Binder mutations at a strand and loop surface of a DUF2513 protein

A binder at this site had to cover nonpolar side chains while accommodating the polar groups among them, which lose their hydrogen bonds to water when buried. The target, a DUF2513 domain-containing protein from Lactobacillaceae, presented strands rich in valine and isoleucine beside loops bearing glycine, proline, tyrosine, arginine and amide side chains. Every structure and binding outcome described here was predicted by computation, and none was measured.

Target sequence: MKLDHDCVRAILIWVESNVPVGNPRYTDELIDDLKSKWTEAEIIYCVAQLGEANLLDGGAVIQGGAIVINQVNKLTWKGHEYLDNIRDDGIWKETKATVFSKVGNASLSIISSLAAKLIETKLGL

Starting binder sequence: NPEIARLEAILKVLSIENKALYKIRKLLRAHPDEYPDLATPENLAAITARMDDLFQQAKETVARVDELEAQQRQQQQ

Folding the sequences together gives this model.
Amino acid sequence: MKLDHDCVRAILIWVESNVPVGNPRYTDELIDDLKSKWTEAEIIYCVAQLGEANLLDGGAVIQGGAIVINQVNKLTWKGHEYLDNIRDDGIWKETKATVFSKVGNASLSIISSLAAKLIETKLGL
Amino acid sequence: NPEIARLEAILKVLSIENKALYKIRKLLRAHPDEYPDLATPENLAAITARMDDLFQQAKETVARVDELEAQQRQQQQ
Repeated sequence: MKLDHDCVRAILIWVESNVPVGNPRYTDELIDDLKSKWTEAEIIYCVAQLGEANLLDGGAVIQGGAIVINQVNKLTWKGHEYLDNIRDDGIWKETKATVFSKVGNASLSIISSLAAKLIETKLGL
Repeated sequence: NPEIARLEAILKVLSIENKALYKIRKLLRAHPDEYPDLATPENLAAITARMDDLFQQAKETVARVDELEAQQRQQQQ
């Protein structure tokens, strides 16, 4: 299943806004809030990938195509750093245009670096 | 494979306990005045720590299942 970077961004925003310190959440609440835009399978795949990439503390543990445990505790430091680079709608739109229209897809690391570069340019740096 | 079946049963038990603890934690946080002896900061922290431990055990158990499945494929080639 392909990683949907818009879904990834929406998950990180949701976690920042909805998971207070010390209050882990099951991802079913996340799925309910995002299901109008993405399927449950897409959301869970993104949650699992973000956990594996250490952008989320927690995530989804999947076995045989079924969810075993799906809990999110917080954004990690890396998760906050990634989100800060792509949070702004204007930066995100421009980052997507640069990456996806020209090369089709890119890693989270490349996306983050491009977004950071665009932020520097807009700040006159 | 009987070892894989055993580990899959363990995963089911881990999942059941984790979900039960989540519901209990949610209940205690929503109604602390109804459960004052249980909804203490110490108990809520202990429930969270147990939930995290179950998550980690599930990750390790899935990794072990994946390892055993890979070994079976190699032996059948």

The 77-residue minibinder met the target with two helices. Each variant was compared with its parent, the best design up to that point.

Valine in place of Thr48, in binder helix 2, was predicted to be tolerated. Exchanging a hydroxyl for a methyl group shifted the contact from target Pro24 to Arg25. Binder Asp52 gained a salt bridge to that arginine, while binder Asn18 and Lys19 lost hydrogen bonds to target Tyr26. These changes may have offset each other, and the parent was kept.

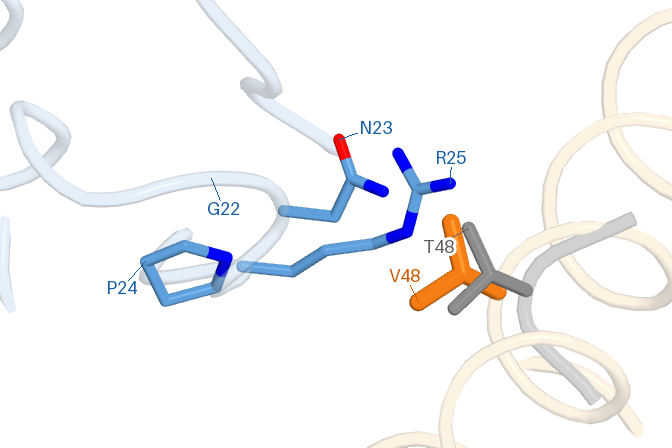
Valine in place of binder Thr48 near target Pro24 and Arg25, with the old side chain gray, the new one orange and target residues blue. Here and below, any dashes link polar atoms that lie close in one sampled model; the text follows the consensus of the predictions, so the two can differ.

Histidine in place of Met51, together with methionine in place of Lys59, was predicted to weaken binding greatly. Both lay in helix 2, where Met51 had rested against target Gln71 and Lys59 had only grazed target Val61. The variant could not be placed reliably and was dropped. A rigid, polar ring may have fitted poorly where flexible methionine had been, but neither mutation was isolated.

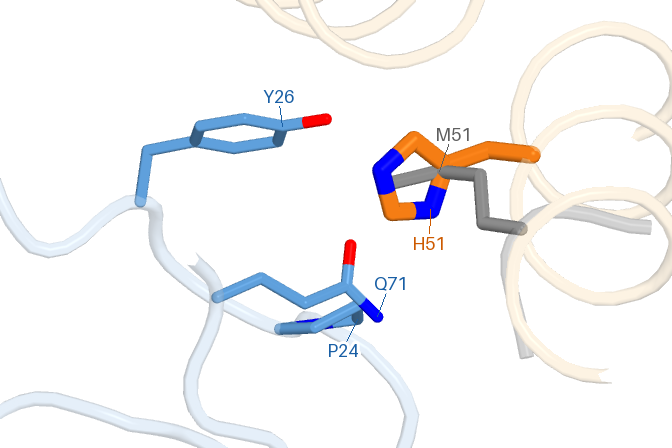
Histidine in place of binder Met51, with target Pro24, Tyr26 and Gln71.

Lysine in place of Ser15, in helix 1, and asparagine in place of Asp52, in helix 2, were jointly predicted to strengthen binding. Serine had hydrogen-bonded to the backbone of target Val68, whereas the longer lysine reached the backbone of Ile67 while still lying against Val68. Asparagine kept the hydrogen bonds to target Gln71 and Asn73, perhaps at a lower cost of burial than a charged carboxylate. Either could have been responsible, and both were carried forward.

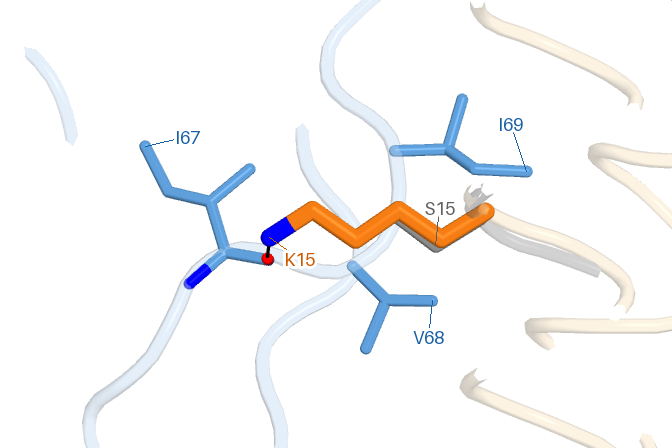
Lysine in place of binder Ser15, with target Ile67, Val68 and Ile69.

Tryptophan in place of Lys15 was predicted to be severely damaging. Lysine had engaged target Ile67 and Val68, but no dependable arrangement of the complex emerged with tryptophan. The bulky indole probably could not lie along the strand as a slender chain could, and lysine stayed.

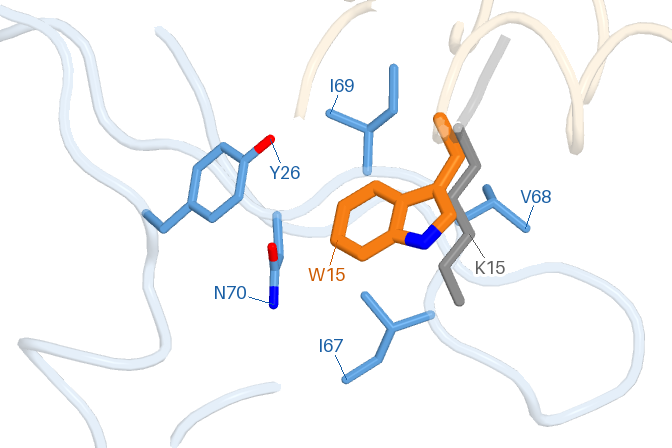
Tryptophan in place of binder Lys15, with target Tyr26 and Ile67 to Asn70.

A large loss of binding was predicted for phenylalanine in place of Asn18 combined with valine in place of Asn52. From helix 1, Asn18 had hydrogen-bonded to target Tyr26 and Gln71, while Asn52 had bonded to target Gln71 and Asn73. The variant's position on the target was uncertain, and it was set aside. Neither new side chain could form such bonds, a plausible cause, although their separate effects were unknown.

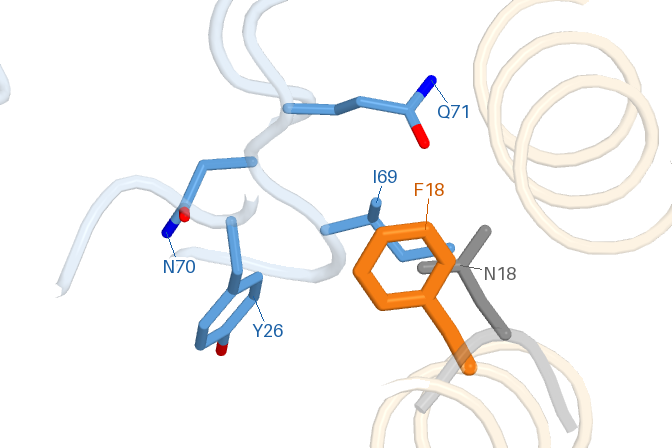
Phenylalanine in place of binder Asn18, with target Tyr26, Ile69 and Gln71.

Leucine in place of Lys15 was predicted to weaken binding. It touched target Ile69 as well as Val68, but gave up the hydrogen bond to the Ile67 backbone. The added nonpolar contact apparently did not repay the loss of that bond or of the charge, so the parent was retained.

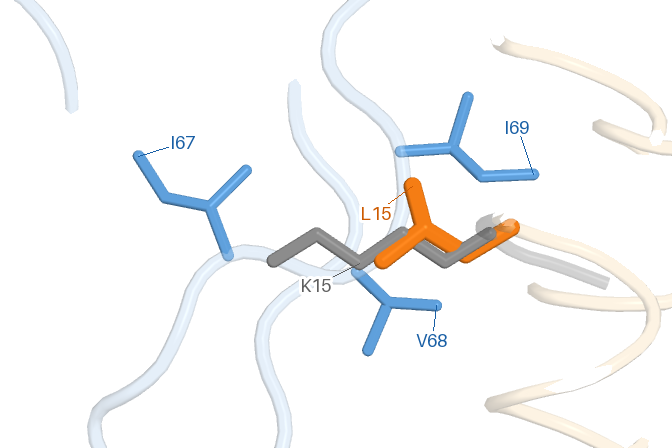
Leucine in place of binder Lys15, with target Ile67, Val68 and Ile69.

With arginine in place of Phe55, in helix 2, predicted binding fell sharply. The phenyl ring had covered target Gly58, Gly59, Val61, Ile69 and Gln71, and without it no trustworthy complex was obtained. Glycines leave the backbone open to a flat ring, and this largely nonpolar patch probably offered little compensation for burying a charge. Phenylalanine was kept.

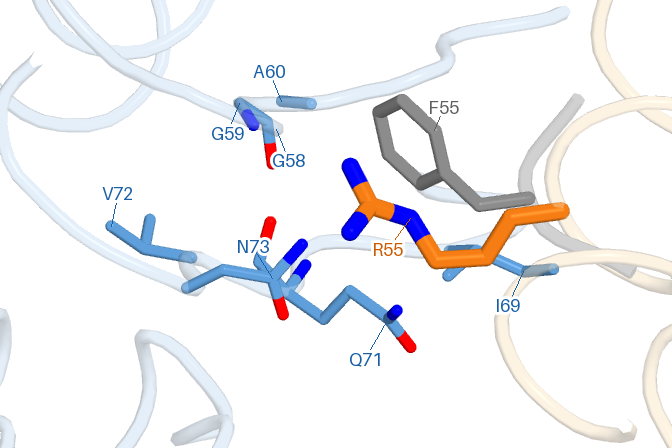
Arginine in place of binder Phe55, overlaid on the parent's pose, with target Gly58, Gly59, Ile69 and Gln71.

Glutamine in place of Lys26, in helix 1, was predicted to be advantageous. A salt bridge to target Glu29 disappeared, and glutamine only brushed target Arg25. However, binder Tyr22 gained a hydrogen bond to the backbone of target Tyr26, and binder Arg25 settled against target Pro24. Closer seating of these neighbours may have outweighed the ion pair, since salt bridges exposed to water often contribute little. This variant became the parent.

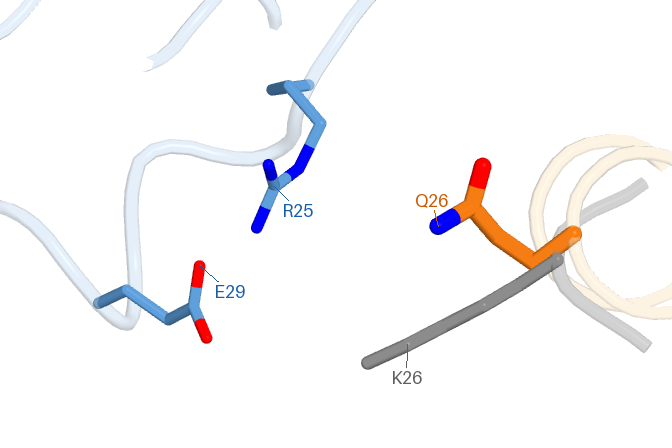
Glutamine in place of binder Lys26, with target Arg25 and Glu29.

Asparagine in place of binder Arg25, also in helix 1, was predicted to strengthen binding. The shorter residue kept the hydrogen bond to target Asn23 but no longer reached Pro24 or the Gly22 backbone. Binder Arg29 took over the bond to Gly22, and the backbone of binder Met51 bonded to target Gln71, though binder Lys19 lost its packing against target Tyr26. A compact amide may have let the loop fit more comfortably, and the mutation was adopted.

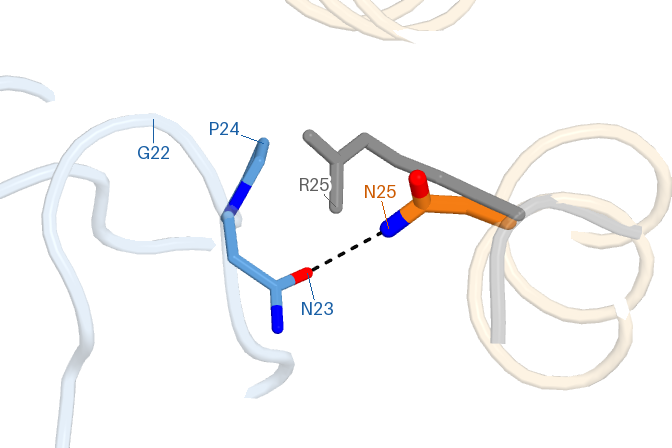
Asparagine in place of binder Arg25, with target Gly22, Asn23 and Pro24.

On this parent, valine in place of Thr48 left predicted binding essentially unchanged. The two similarly shaped side chains both lay against target Pro24, suggesting that the hydroxyl mattered little. The parent stayed as it was.

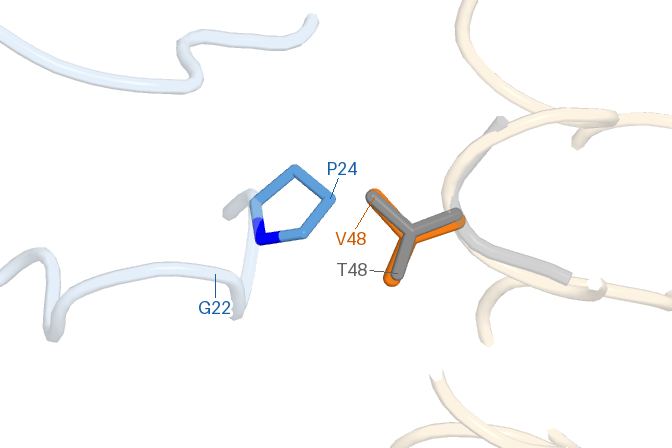
Valine in place of binder Thr48, with target Gly22 and Pro24.

Alanine in place of Val62, in helix 2, was predicted to be tolerated. Valine had packed against target Val61 and Gln63, whereas alanine merely skimmed that strand, and binder Met51 lost contact with target Pro24. The packing at position 62 thus seemed to add little, but alanine offered no advantage and was not kept.

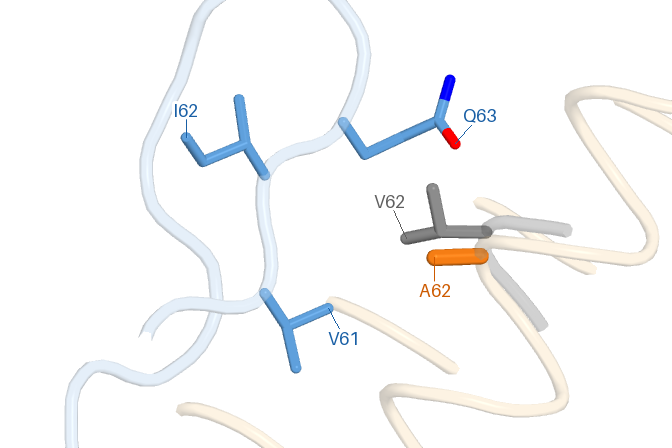
Alanine in place of binder Val62, with target Val61, Ile62 and Gln63.

Lysine in place of Glu8, in helix 1, together with valine in place of Thr48 was predicted to strengthen binding. The contacts did not explain this, since position 8 remained at the fringe of target Gln63 and position 48 stayed against target Pro24. Valine alone had been neutral on the same parent, which pointed to the charge reversal or to the combination. Both mutations entered the parent.

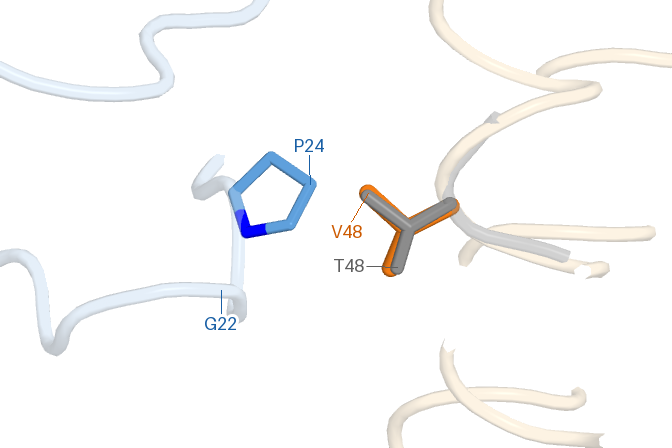
Valine in place of binder Thr48 in the double variant, with target Gly22 and Pro24.

Pairing leucine in place of Lys15 with histidine in place of Met51 was predicted to be highly damaging. Lysine had bonded to the backbone of target Ile67, and methionine had lain against target Pro24 and Gln71. The variant had no well-defined binding mode and was discarded. Leucine had already been unfavorable alone, and histidine may have added to the loss, though it was never examined by itself.

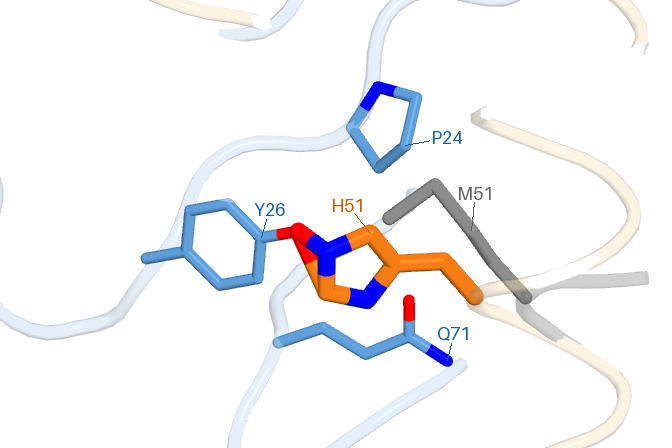
Histidine in place of binder Met51, near target Pro24, Tyr26 and Gln71.

Arginine in place of Phe55, made on the current parent, was again predicted to weaken binding greatly. The ring had still covered the same target patch around Gly58 and Ile69, and the variant could not be positioned with any certainty. The intervening mutations had apparently not made this packing dispensable, and phenylalanine remained.

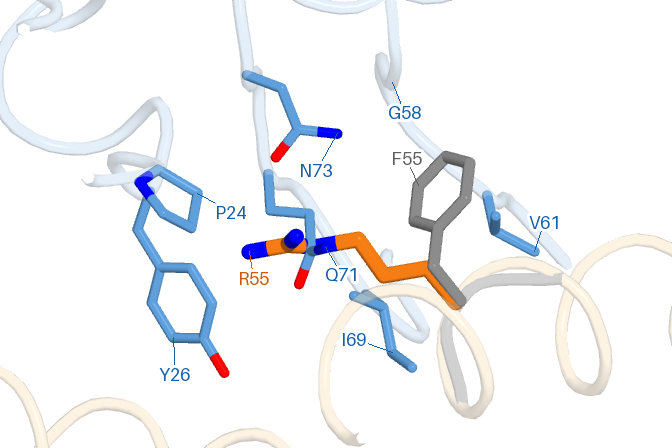
Arginine in place of binder Phe55, overlaid on the parent's pose, with target Gly58, Val61, Ile69 and Gln71.

Tryptophan in place of Val48 was predicted to be damaging, even though it touched target Gly22 in addition to Pro24. Since threonine and valine had both been accommodated, the loop probably suited a small side chain and was crowded by an indole. Valine was retained.

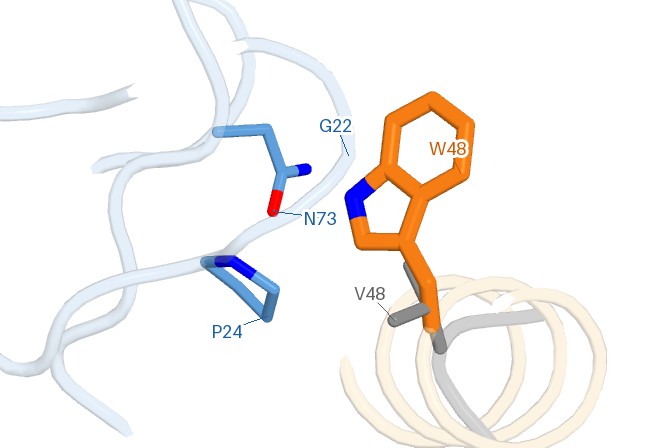
Tryptophan in place of binder Val48, with target Gly22, Pro24 and Asn73.

Much weaker binding was predicted for isoleucine in place of Lys15 with glutamine in place of Asn18. Isoleucine stayed against target Val68 but lost the bond to the Ile67 backbone. Glutamine preserved the asparagine's contacts and added a hydrogen bond to the backbone of target Asn70, a residue that binder Phe55 now also touched. At target Gln63, binder Glu69 gained a hydrogen bond and binder Leu11 lost contact. Removing lysine or fitting in a longer amide may have cost more than the new contacts supplied. Neither mutation was kept.

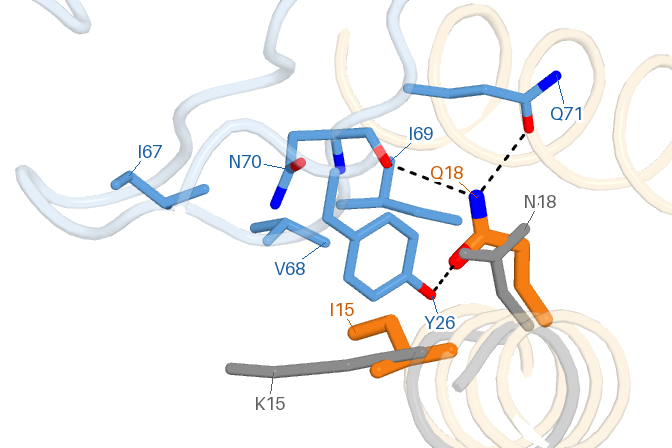
Glutamine in place of binder Asn18 and isoleucine in place of Lys15, with target Tyr26 and Ile67 to Gln71.

Glutamate in place of Tyr22, in helix 1, along with leucine in place of Lys59 was predicted to weaken binding severely. Tyrosine had lain against target Arg25 and Tyr26 and bonded to the latter's backbone, while lysine had scarcely reached target Val61. No reliable complex was modelled, and the parent stood. Loss of the aromatic ring seemed the likelier cause, but the pair was not separated.

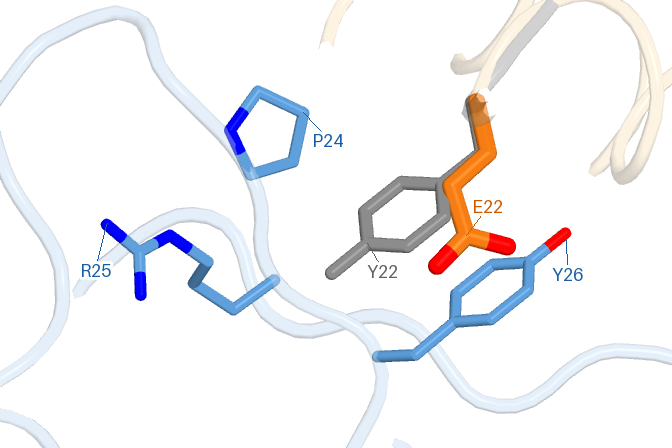
Glutamate in place of binder Tyr22, overlaid on the parent's pose, with target Pro24, Arg25 and Tyr26.

Glutamine in place of Lys19, in helix 1, was predicted to be neutral. The hydrogen bond to target Tyr26 came from the binder's backbone and survived the exchange. Added packing against that tyrosine made no evident difference, and the mutation was not adopted.

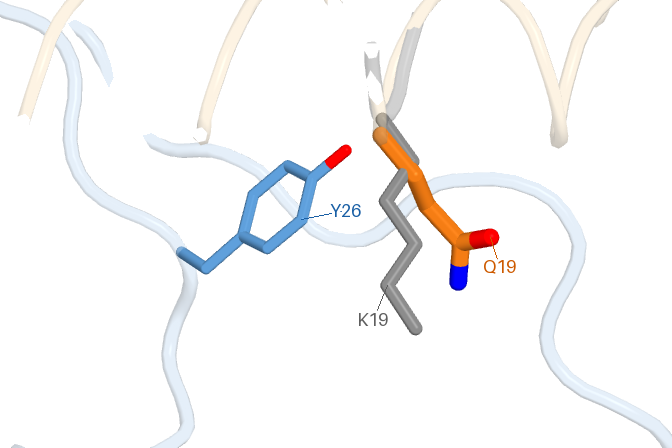
Glutamine in place of binder Lys19, with target Tyr26.

The best design overall differed from the start by carrying Lys8, Lys15, Asn25, Gln26, Val48 and Asn52. It was predicted to bind far better, and its interface was modelled with confidence.

Final binder sequence: NPEIARLKAILKVLKIENKALYKINQLLRAHPDEYPDLATPENLAAIVARMNDLFQQAKETVARVDELEAQQRQQQQ

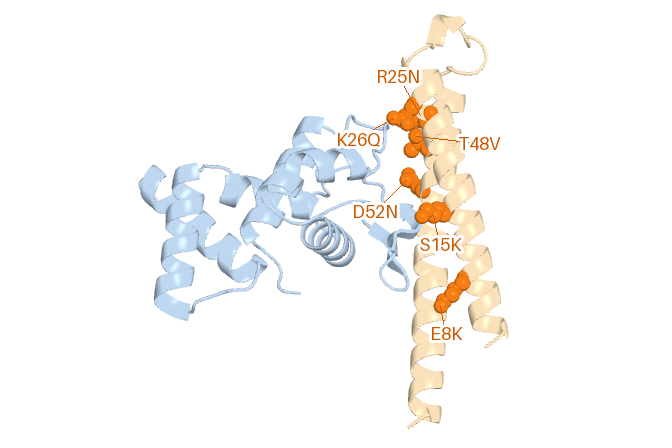
The whole final complex, with the target pale blue, the binder pale orange and side chains that differ from the start as orange spheres.

Against this target, the predictions favored aromatic packing flanked by well-placed hydrogen bonds. On helix 2, Phe55 covered the target's Gly58, Gly59, Val61 and Ile69, while a small residue at position 48 suited target Pro24. On helix 1, position 15 favored a slender hydrogen-bond donor able to reach the backbone of target Ile67, and neutral amides were preferred to the original basic residues at positions 25 and 26. Evidence from paired mutations alone supported short amides at binder positions 18 and 52 around target Gln71, tyrosine at 22, flexible methionine at 51 and lysine at 8. Binder Leu11, Arg29, Ala58 and Val65 also lined the interface but were never varied, and positions 19 and 62 each tolerated the one replacement tried.

The predictions argued against arginine at binder position 55, tryptophan at 15 or 48, and purely nonpolar side chains at 15. Less directly, they disfavored removing the amides at 18 and 52 together, histidine at 51 and glutamate at 22. Side chains that matched the local size and polarity of the target were generally favored over those that simply touched more of it.